# Changing an antibody Fv against Acinetobacter TonB

The target, Protein TonB from Acinetobacter: MQKQTAETTQKSTQQNTSVPEEKFDVSNYKPANKAPPKYPEQALDRRLEGDCTIAYTVNAQGRVENPKAQGDCHPLFVRPALQAAKQFQYQPRKVNGQAVAVQNVKNTFQFRLAGAS

The starting Fv, numbered sequentially along each chain: VH: DVQLQESGPSLVKPSQTLSLTCSVTGDDIDYEFSSWIRKFPGNRLEYMGYVLNERRISYNPSLKSRISITRDTSKNQYYLDLNSVTTEDTATYYCANLFEGYWGQGTLVTVSA VL: DIVLTQSPATLSVTPGNSVSLSCRASQSISFFLHWYQQKSHESPRLLIKYADTLDSGIPSRFRGRGRGTRFRLSINSVETEDFGMYFCQQLFSKVLTFGGGTKLEIK

In silico complex, binder last:
């Protein structure tokens, strides 16, 4: 993987670099901290389990922007999952030394009861 | 404490669009199932729709394609647009969160020539 | 759409007596049912959430029970401030619905 570069020692002005775009696997972009969501009391009392996927942008400062609950998320889990996602902190992605936003980052929160029967 | 307050016109002419605003305080509408409900004369409640975000929207099928619920997160407000109204759309309109069960005060909208 | 059928449509009661209101769903909605009270010129007031959980600040004379398709709201020793409309609401399906209401009135 090569970043686009300019060679300052070249005698010509030719810049025939076919630099491949840096490959970034969003699925491997994980928060530095991963505090769990709060299990909602109404779901806990009724032993409701489920998954809730939240999609968002991670900005150039490593903070979550515009979190959105996906359609798989039960209404009882939406608020705690959104609250947890908003608290995530990421190491900012850098491209050519510049921090950049990362689109379409997702996290699936799993609401599971310990020792569930 | 979350509070919801409806605002908009009390009188709308047939064939026009009814546009209402819900102002939310005490919570961020990013967490809200931002809902609209109306009560007809005779105490019948009708669910109109909700929006959580652009990927999670629900509309009452009986309102077909004439309803739109939108939001402005920077103002912490959400909106109802109901197109092509008739006198049968005369009702008290409420904004609410129907999953948490809290409601605005309601606003009477009369559709009359 | 999930149809909620409330009965009776009107219930007359002398204060001090107890009553029970019915809400039946056209299909199972598990515990996903709210009960509201609405007095004249007021907004609906949440009484019972998720079939059986009393909302904060609601008097303990109100009780909800049921699961699946059959739900009941009980009021022990009805007080004069309890008269008004009562609605059930399901939050099981994507399209939410309300019952037709029960009017609780003084006998």
């Amino acid at each position: 993987m090569q970043k686009q570069t300019a060679e300052t020692t070249q005698k010509s002005t030719q810049q025939n670099t076919s630099v491949p775009e840096e490959k970034f696997d969003v699925s491997n972009y994980k928060p530095a901290n991963k505090a769990p969501p709060k299990y909602p009391e109404q779901a806990l009392d009724r032993r409701l389990e489920g998954d809730c996927t939240i999609a968002y942008t991670v900005n150039a400062q490593g903070r979550v922007e515009n979190p959105k609950a996906q359609g798989d998320c039960h209404p009882l889990f939406v608020r705690p999952a959104l609250q947890a996602a908003k608290q995530f902190q990421y190491q900012p992605r850098k491209v050519n030394g510049q921090a950049v936003a990362v689109q379409n980052v997702k996290n699936t929160f799993q609401f599971r009861l310990a020792g569930a029967s | 404490d979350v509070q919801l307050q409806e605002s908009g016109p009390s009188l709308v002419k047939p064939s026009q669009t009814l546009s209402l605003t819900c102002s939310v305080t005490g919570d961020d509408i990013d967490y809200e199932f931002s809902s609209w409900i109306r009560k007809f004369p005779g105490n019948r409640l009708e669910y109109m729709g909700y929006v959580l975000n652009e990927r999670r929207i629900s509309y009452n099928p009986s309102l077909k394609s004439r309803i739109s619920i939108t939001r402005d997160t920077s103002k912490n407000q959400y909106y109802l647009d109901l197109n092509s109204v008739t006198t049968e759309d005369t009702a008290t309109y409420y904004c609410a969160n129907l999953f948490e069960g809290y409601w605005g005060q309601g606003t009477l909208v009369t559709v009359s020539a | 759409d999930i149809v909620l059928t409330q009965s009776p449509a009107t219930l007359s009661v002398t204060p001090g007596n107890s009553v029970s209101l019915s809400c039946r769903a056209s299909q199972s909605i598990s515990f996903f049912l709210h009960w509201y009270q609405q007095k004249s010129h007021e907004s609906p007031r949440l009484l019972i959430k998720y079939a059986d959980t009393l909302d904060s600040g609601i008097p303990s004379r109100f009780r909800g029970r049921g699961r699946g398709t059959r739900f009941r709201l009980s009021i022990n020793s009805v007080e004069t401030e309890d008269f008004g409309m009562y609605f059930c609401q399901q939050l099981f399906s994507k399209v939410l619905t309300f019952g037709g209401g029960t009017k609780l009135e003084i006998k």

All structures and effects on binding here are predicted rather than measured, and may be mistaken.

## H:D27Y and H:E100Q

The heavy-chain changes H:D27Y and H:E100Q together are predicted to weaken binding greatly. H:D27, in CDR-H1, forms a salt bridge with TonB's R79, which H:E100, in CDR-H3, only grazes (target residues carry no prefix). The variant cannot be placed reliably on the target. Removing two negative charges near an arginine is a plausible cause, though the effects cannot be separated. The starting design remains the running best.

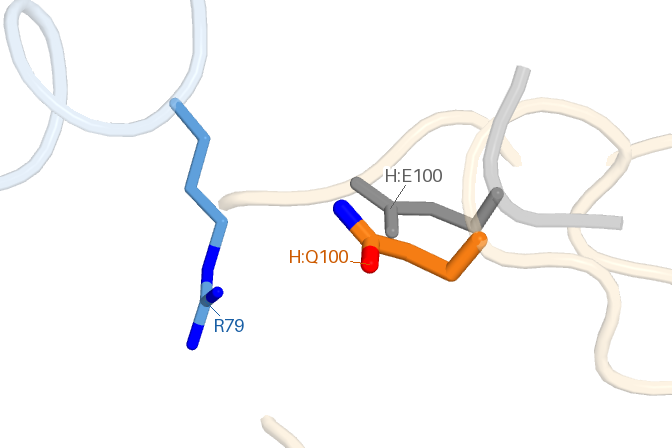
H:E100Q beside R79, with the old side chain in gray, the new one in orange and the target in blue. The close-ups each come from a single predicted structure, whose polar contacts are dashed; the text goes by what most predictions agree on, which may be fewer bonds.

## H:N53R

With H:N53R, in CDR-H2, predicted affinity falls sharply. The asparagine rests against K68 and hydrogen-bonds to the backbone of A69. The variant's pose is uncertain, but arginine is probably too long for this close approach, and it brings positive charge near a lysine. H:N53 stays.

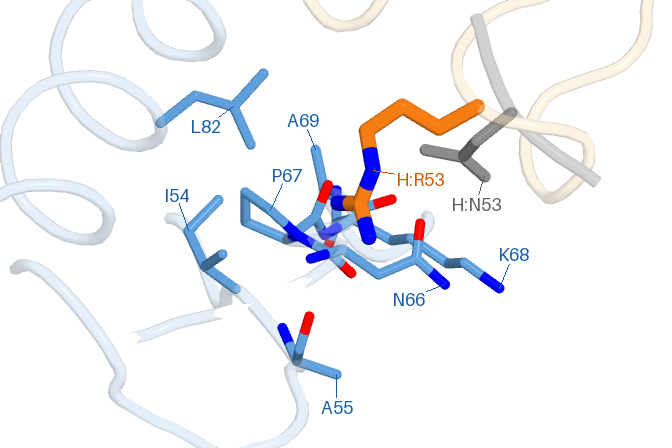
H:N53R laid onto the earlier pose, near P67, K68 and A69.

## H:D30R and L:Y50D

Pairing H:D30R with the light-chain change L:Y50D puts the variant far behind in the prediction. H:D30, in CDR-H1, forms a salt bridge with K86. L:Y50, in CDR-L2, lies against Q42 and L76 and has a backbone hydrogen bond with R46. No dependable pose emerges; charge repulsion, loss of the ring or both could be responsible. Neither change is kept.

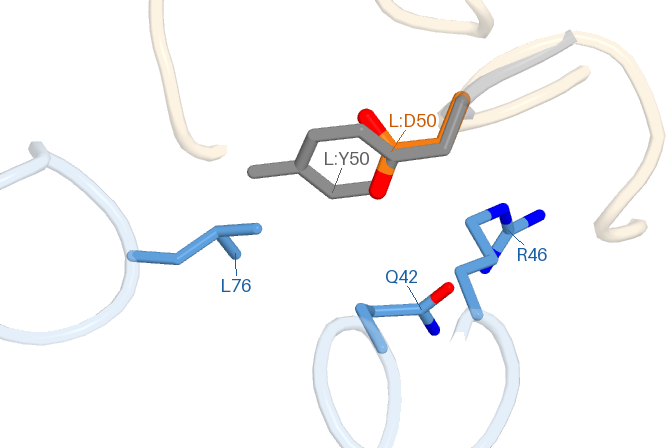
L:Y50D laid onto the earlier pose, with Q42, R46 and L76.

## L:Y50K

The L:Y50K variant is expected to be a much weaker binder and is dropped. Its contacts cannot be assigned with confidence, but this time the loss belongs to one position. A flexible, charged lysine seems a poor substitute for a flat ring against Q42 and L76.

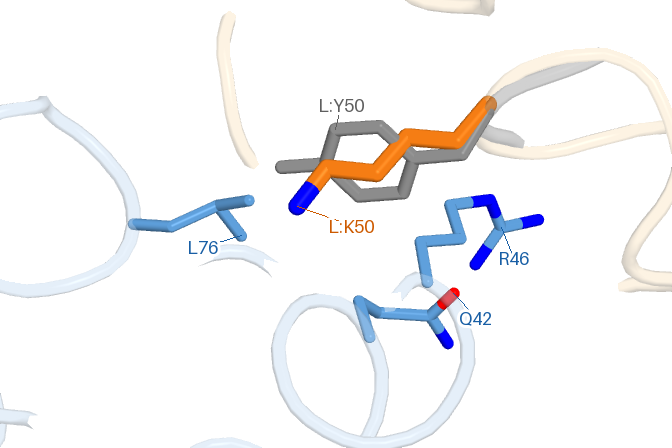
L:Y50K superimposed on the earlier pose, near Q42, R46 and L76.

## H:E54Q

Predicted affinity falls with H:E54Q, in CDR-H2. Glutamate lies along K68 and forms a salt bridge with it, whereas glutamine hardly reaches it. Because the two side chains are similar in size, charge is the likely difference. H:E54 is retained.

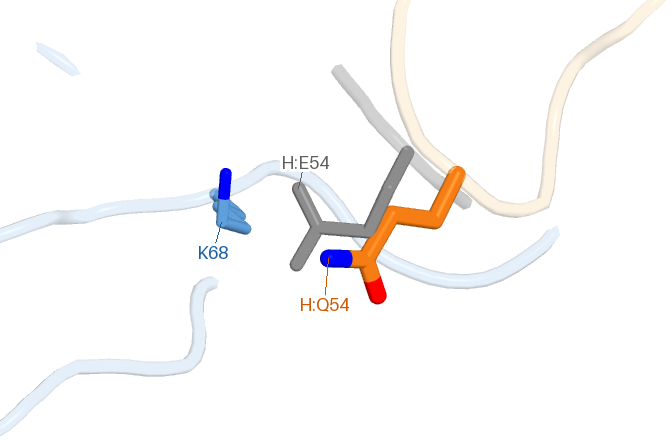
H:E54Q beside K68.

## H:D30Y

H:D30Y leaves predicted affinity about level. The salt bridge to K86 gives way to contact with N66 and P67, including hydrogen bonding to their backbone, and H:R56 gains a hydrogen bond to the backbone of Q70. These gains may offset the loss, or the bridge may contribute little. The running best is unchanged.

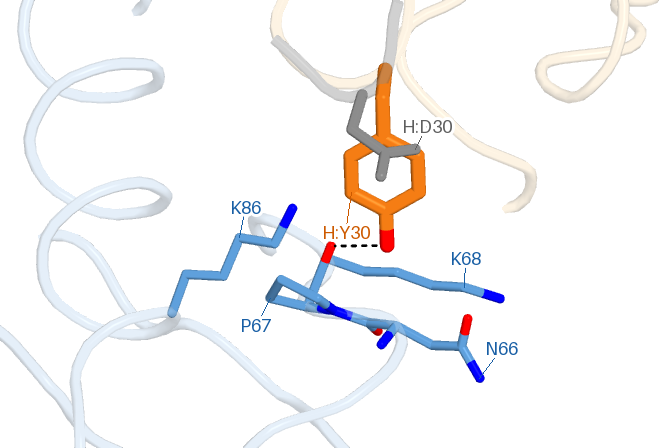
H:D30Y with N66, P67, K68 and K86.

## H:R56M

H:R56M, in CDR-H2, is predicted to strengthen binding. Arginine hydrogen-bonds to the backbone of C73; methionine instead settles against A69, Q70 and V78, while H:N53 loses its packing with K68. A flexible, nonpolar side chain appears to suit this partly hydrophobic patch. This variant becomes the running best.

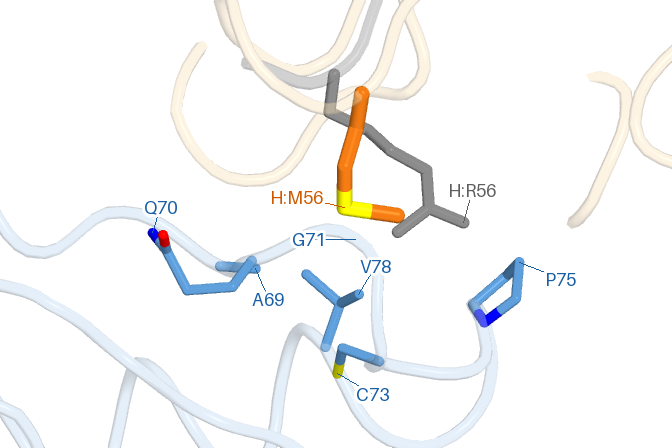
H:R56M among A69, Q70, C73 and V78.

## H:Y31Q and H:N53Y

Combining H:Y31Q and H:N53Y makes predicted affinity fall steeply. H:Y31, in CDR-H1, covers the helical residues R79, L82 and Q83 and hydrogen-bonds to K86, while H:N53 holds the backbone of A69. The variant has no trustworthy pose. Losing one ring could uncover the helix and adding another could crowd the target loop, but neither effect is isolated. Both changes are discarded.

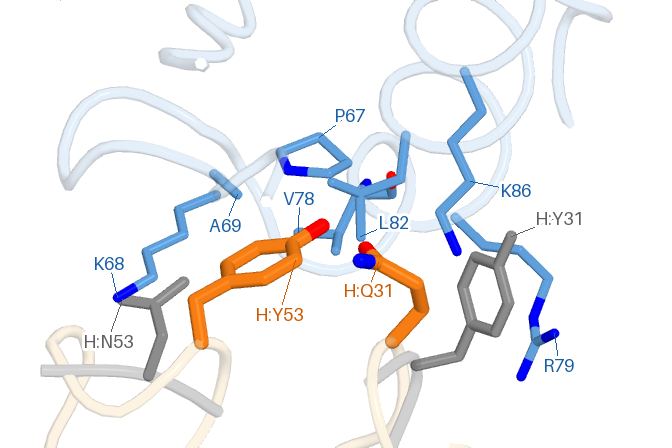
H:Y31Q and H:N53Y laid onto the earlier pose, near K68, A69, R79, L82 and K86.

## H:M56V

H:M56V comes out far behind in the prediction. Of methionine's partners, A69, Q70 and V78, valine keeps only Q70. H:N53 regains contact with K68, but H:Y31 loses Q83. Nonpolar character alone seems insufficient: short, branched valine probably lacks the reach. Methionine stays.

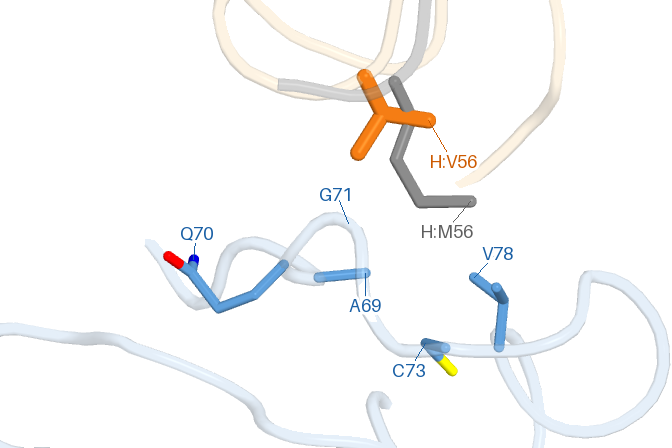
H:M56V with A69, Q70 and V78.

## H:Y31K and H:R55S

A much weaker binder is expected from H:Y31K with H:R55S. Lysine gives up the tyrosine's broad contact with the helix and only brushes K86. In CDR-H2, H:R55 leans on Q70 and hydrogen-bonds to it, whereas serine just skims A69, Q70 and G71. Either loss could matter, and the pair is set aside.

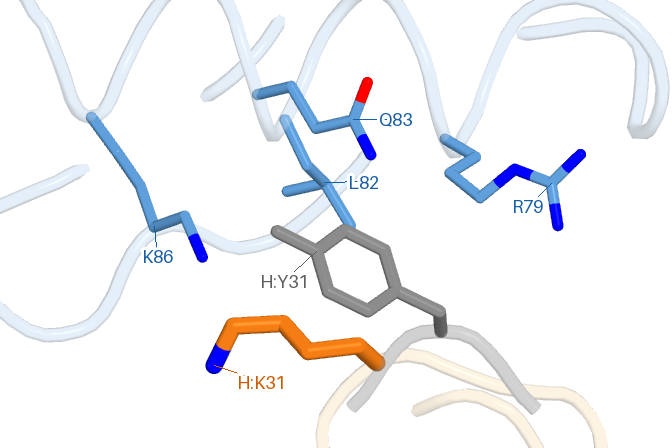
H:Y31K facing R79, L82, Q83 and K86.

## H:F33D

H:F33D, in CDR-H1, is predicted to weaken binding severely. Phenylalanine sits against P75 and V78, whose nonpolar side chains offer nothing to compensate a carboxylate for shedding its water. That mismatch probably explains the result, although the variant's pose is unresolved. H:F33 remains.

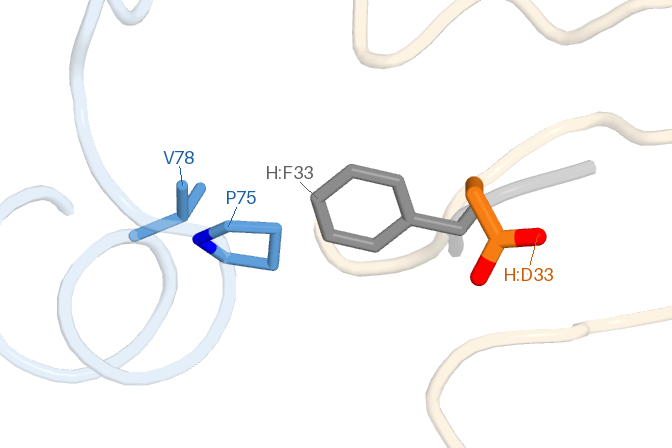
H:F33D beside P75 and V78.

## L:Y50E and L:D52N

With L:Y50E and L:D52N, both in CDR-L2, the variant ends far behind in the prediction and is not kept. The changes remove a ring that contacts Q42, R46 and L76 and the aspartate's salt bridge to R46, leaving no reliable pose. The earlier L:Y50K result makes the missing ring a suspect, but this pair cannot establish that.

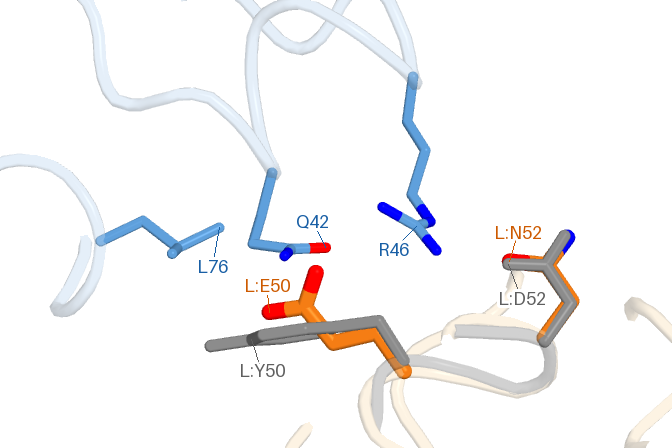
L:Y50E and L:D52N laid onto the earlier pose, with Q42, R46 and L76.

## L:L91N and L:F92K

Predicted affinity rises when L:L91N and L:F92K are made together in CDR-L3. Two hydrophobic side chains become polar, but neither position touches the target consistently before or after, so the contacts do not explain the gain. Both changes enter the running best.

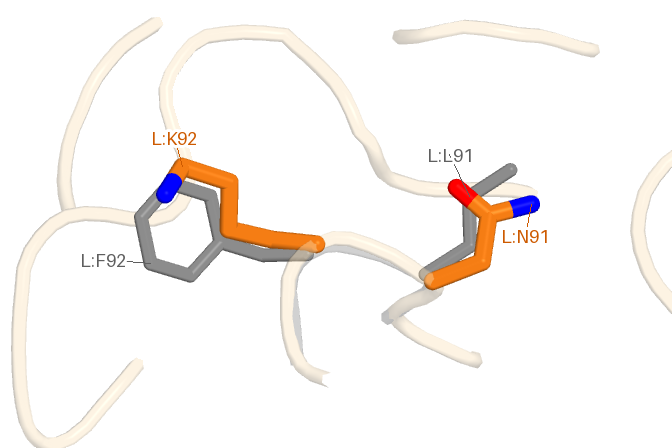
L:L91N and L:F92K, with no target residue close enough to draw.

## H:E32M

H:E32M, in CDR-H1, comes out ahead in the prediction. The glutamate, which forms a salt bridge with R79 in the starting design, by now only grazes it, as does methionine. Elsewhere H:E100 gains a salt bridge to R79 and L:T53 a hydrogen bond to Q42, while H:Y31 loses its hydrogen bond to K86. The benefit may therefore be indirect. H:E32M is carried forward.

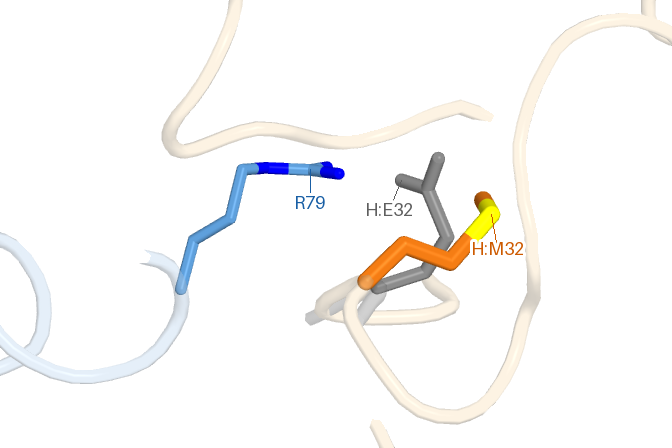
H:E32M near R79.

## L:F31W and L:D55E

Together, L:F31W and L:D55E make little difference to predicted affinity. In CDR-L1, tryptophan meets R46, L48 and L76 just as phenylalanine does, suggesting that either ring fits. Neither acid at L:55, in CDR-L2, makes lasting contact with the target, and H:E100 loses its bridge to R79. The running best stands.

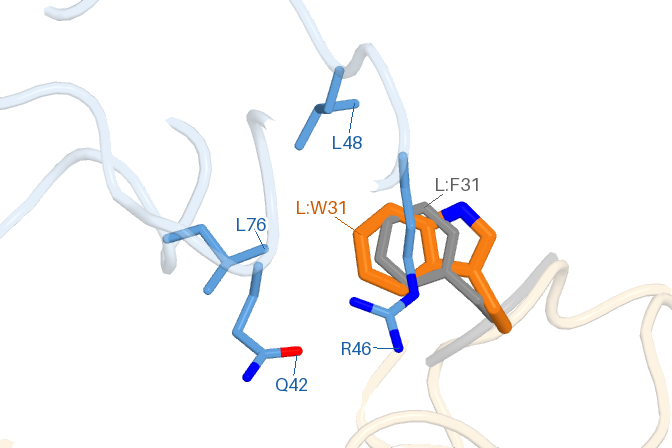
L:F31W with Q42, R46, L48 and L76.

## L:D52N

On its own, L:D52N is expected to bind about as well as the running best and is not adopted. A hydrogen bond to R46 replaces the salt bridge and apparently suffices. This points to L:Y50E as the costly member of the earlier pair, although the surrounding design has since changed.

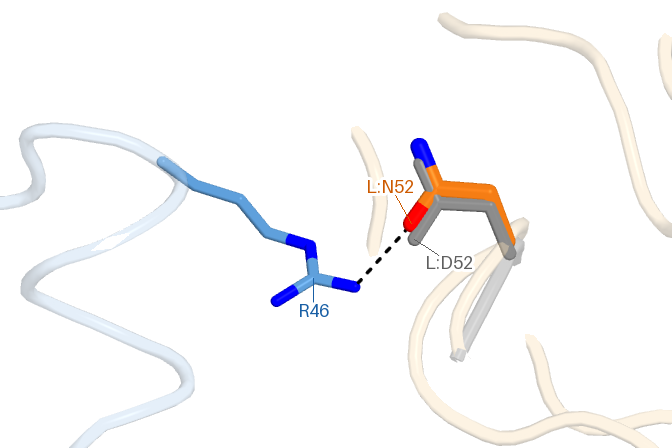
L:D52N beside R46.

## H:D30T

H:D30T comes out roughly even in the prediction. In the running best, the aspartate no longer bridges to K86 and has only a glancing contact with L82, which threonine repeats. There seems little to lose here, and H:D30 stays.

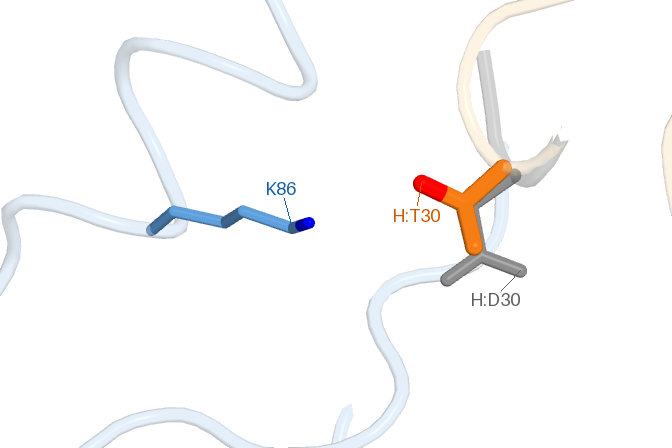
H:D30T near K86.

## H:Y31D

H:Y31D is predicted to weaken binding. Tyrosine spans R79, L82, Q83 and K86. Aspartate keeps L82 and makes a salt bridge and a backbone hydrogen bond with R79, but loses Q83 and K86. Meanwhile H:E100 loses its bridge to R79 and L:T53 its bond to Q42, although L:F32 gains contact with L48. The new bridge may merely replace another while less of the helix is covered. Tyrosine is retained.

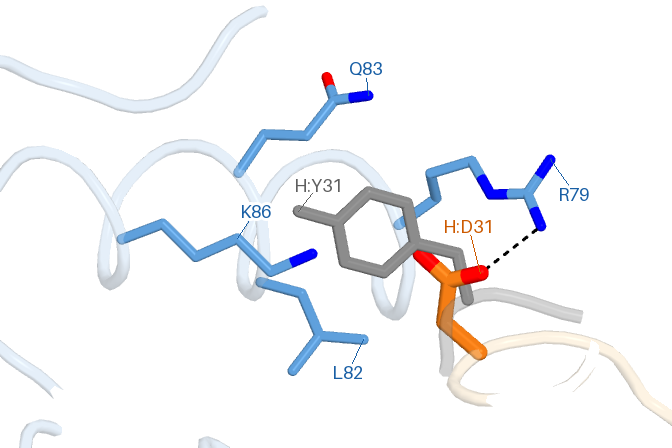
H:Y31D facing R79, L82, Q83 and K86.

## H:E32M, H:R56M, L:L91N and L:F92K combined

The best design overall carries these four changes and is expected to be a much stronger binder than the start, with a confidently modelled interface.

Its sequence: VH: DVQLQESGPSLVKPSQTLSLTCSVTGDDIDYMFSSWIRKFPGNRLEYMGYVLNERMISYNPSLKSRISITRDTSKNQYYLDLNSVTTEDTATYYCANLFEGYWGQGTLVTVSA VL: DIVLTQSPATLSVTPGNSVSLSCRASQSISFFLHWYQQKSHESPRLLIKYADTLDSGIPSRFRGRGRGTRFRLSINSVETEDFGMYFCQQNKSKVLTFGGGTKLEIK

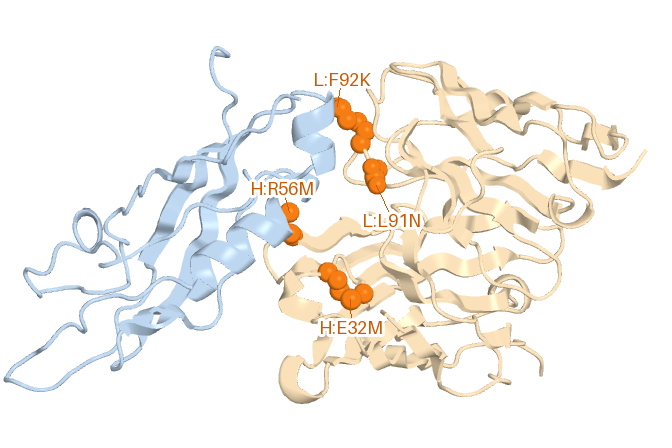
The final complex, with TonB in pale blue, the Fv in pale orange and the changed side chains as orange spheres.

## What TonB wants from a binder

The predictions favor aromatic side chains against the target's helices: H:Y31 across R79, L82, Q83 and K86, H:F33 on P75 and V78, and L:Y50 on Q42 and L76. L:F31 appears to tolerate a larger ring. Beside the target loop containing K68 and A69, they favor a compact hydrogen-bonding residue at H:53, an acid at H:54 and a long, nonpolar side chain at H:56.

H:D27 and H:E100 pair with R79, and losing both acids is strongly disfavored, whereas the charges at H:30 and L:52 appear dispensable. H:L52, H:F99, L:F32 and L:T53 also line the interface but are untested. Methionine at H:32 and the polar pair at L:91 and L:92 are favored despite little or no direct contact.

The predictions argue against replacing the rings at H:31, H:33 or L:50 with charged residues, putting a bulky residue at H:53, neutralizing H:54 or shortening the methionine at H:56.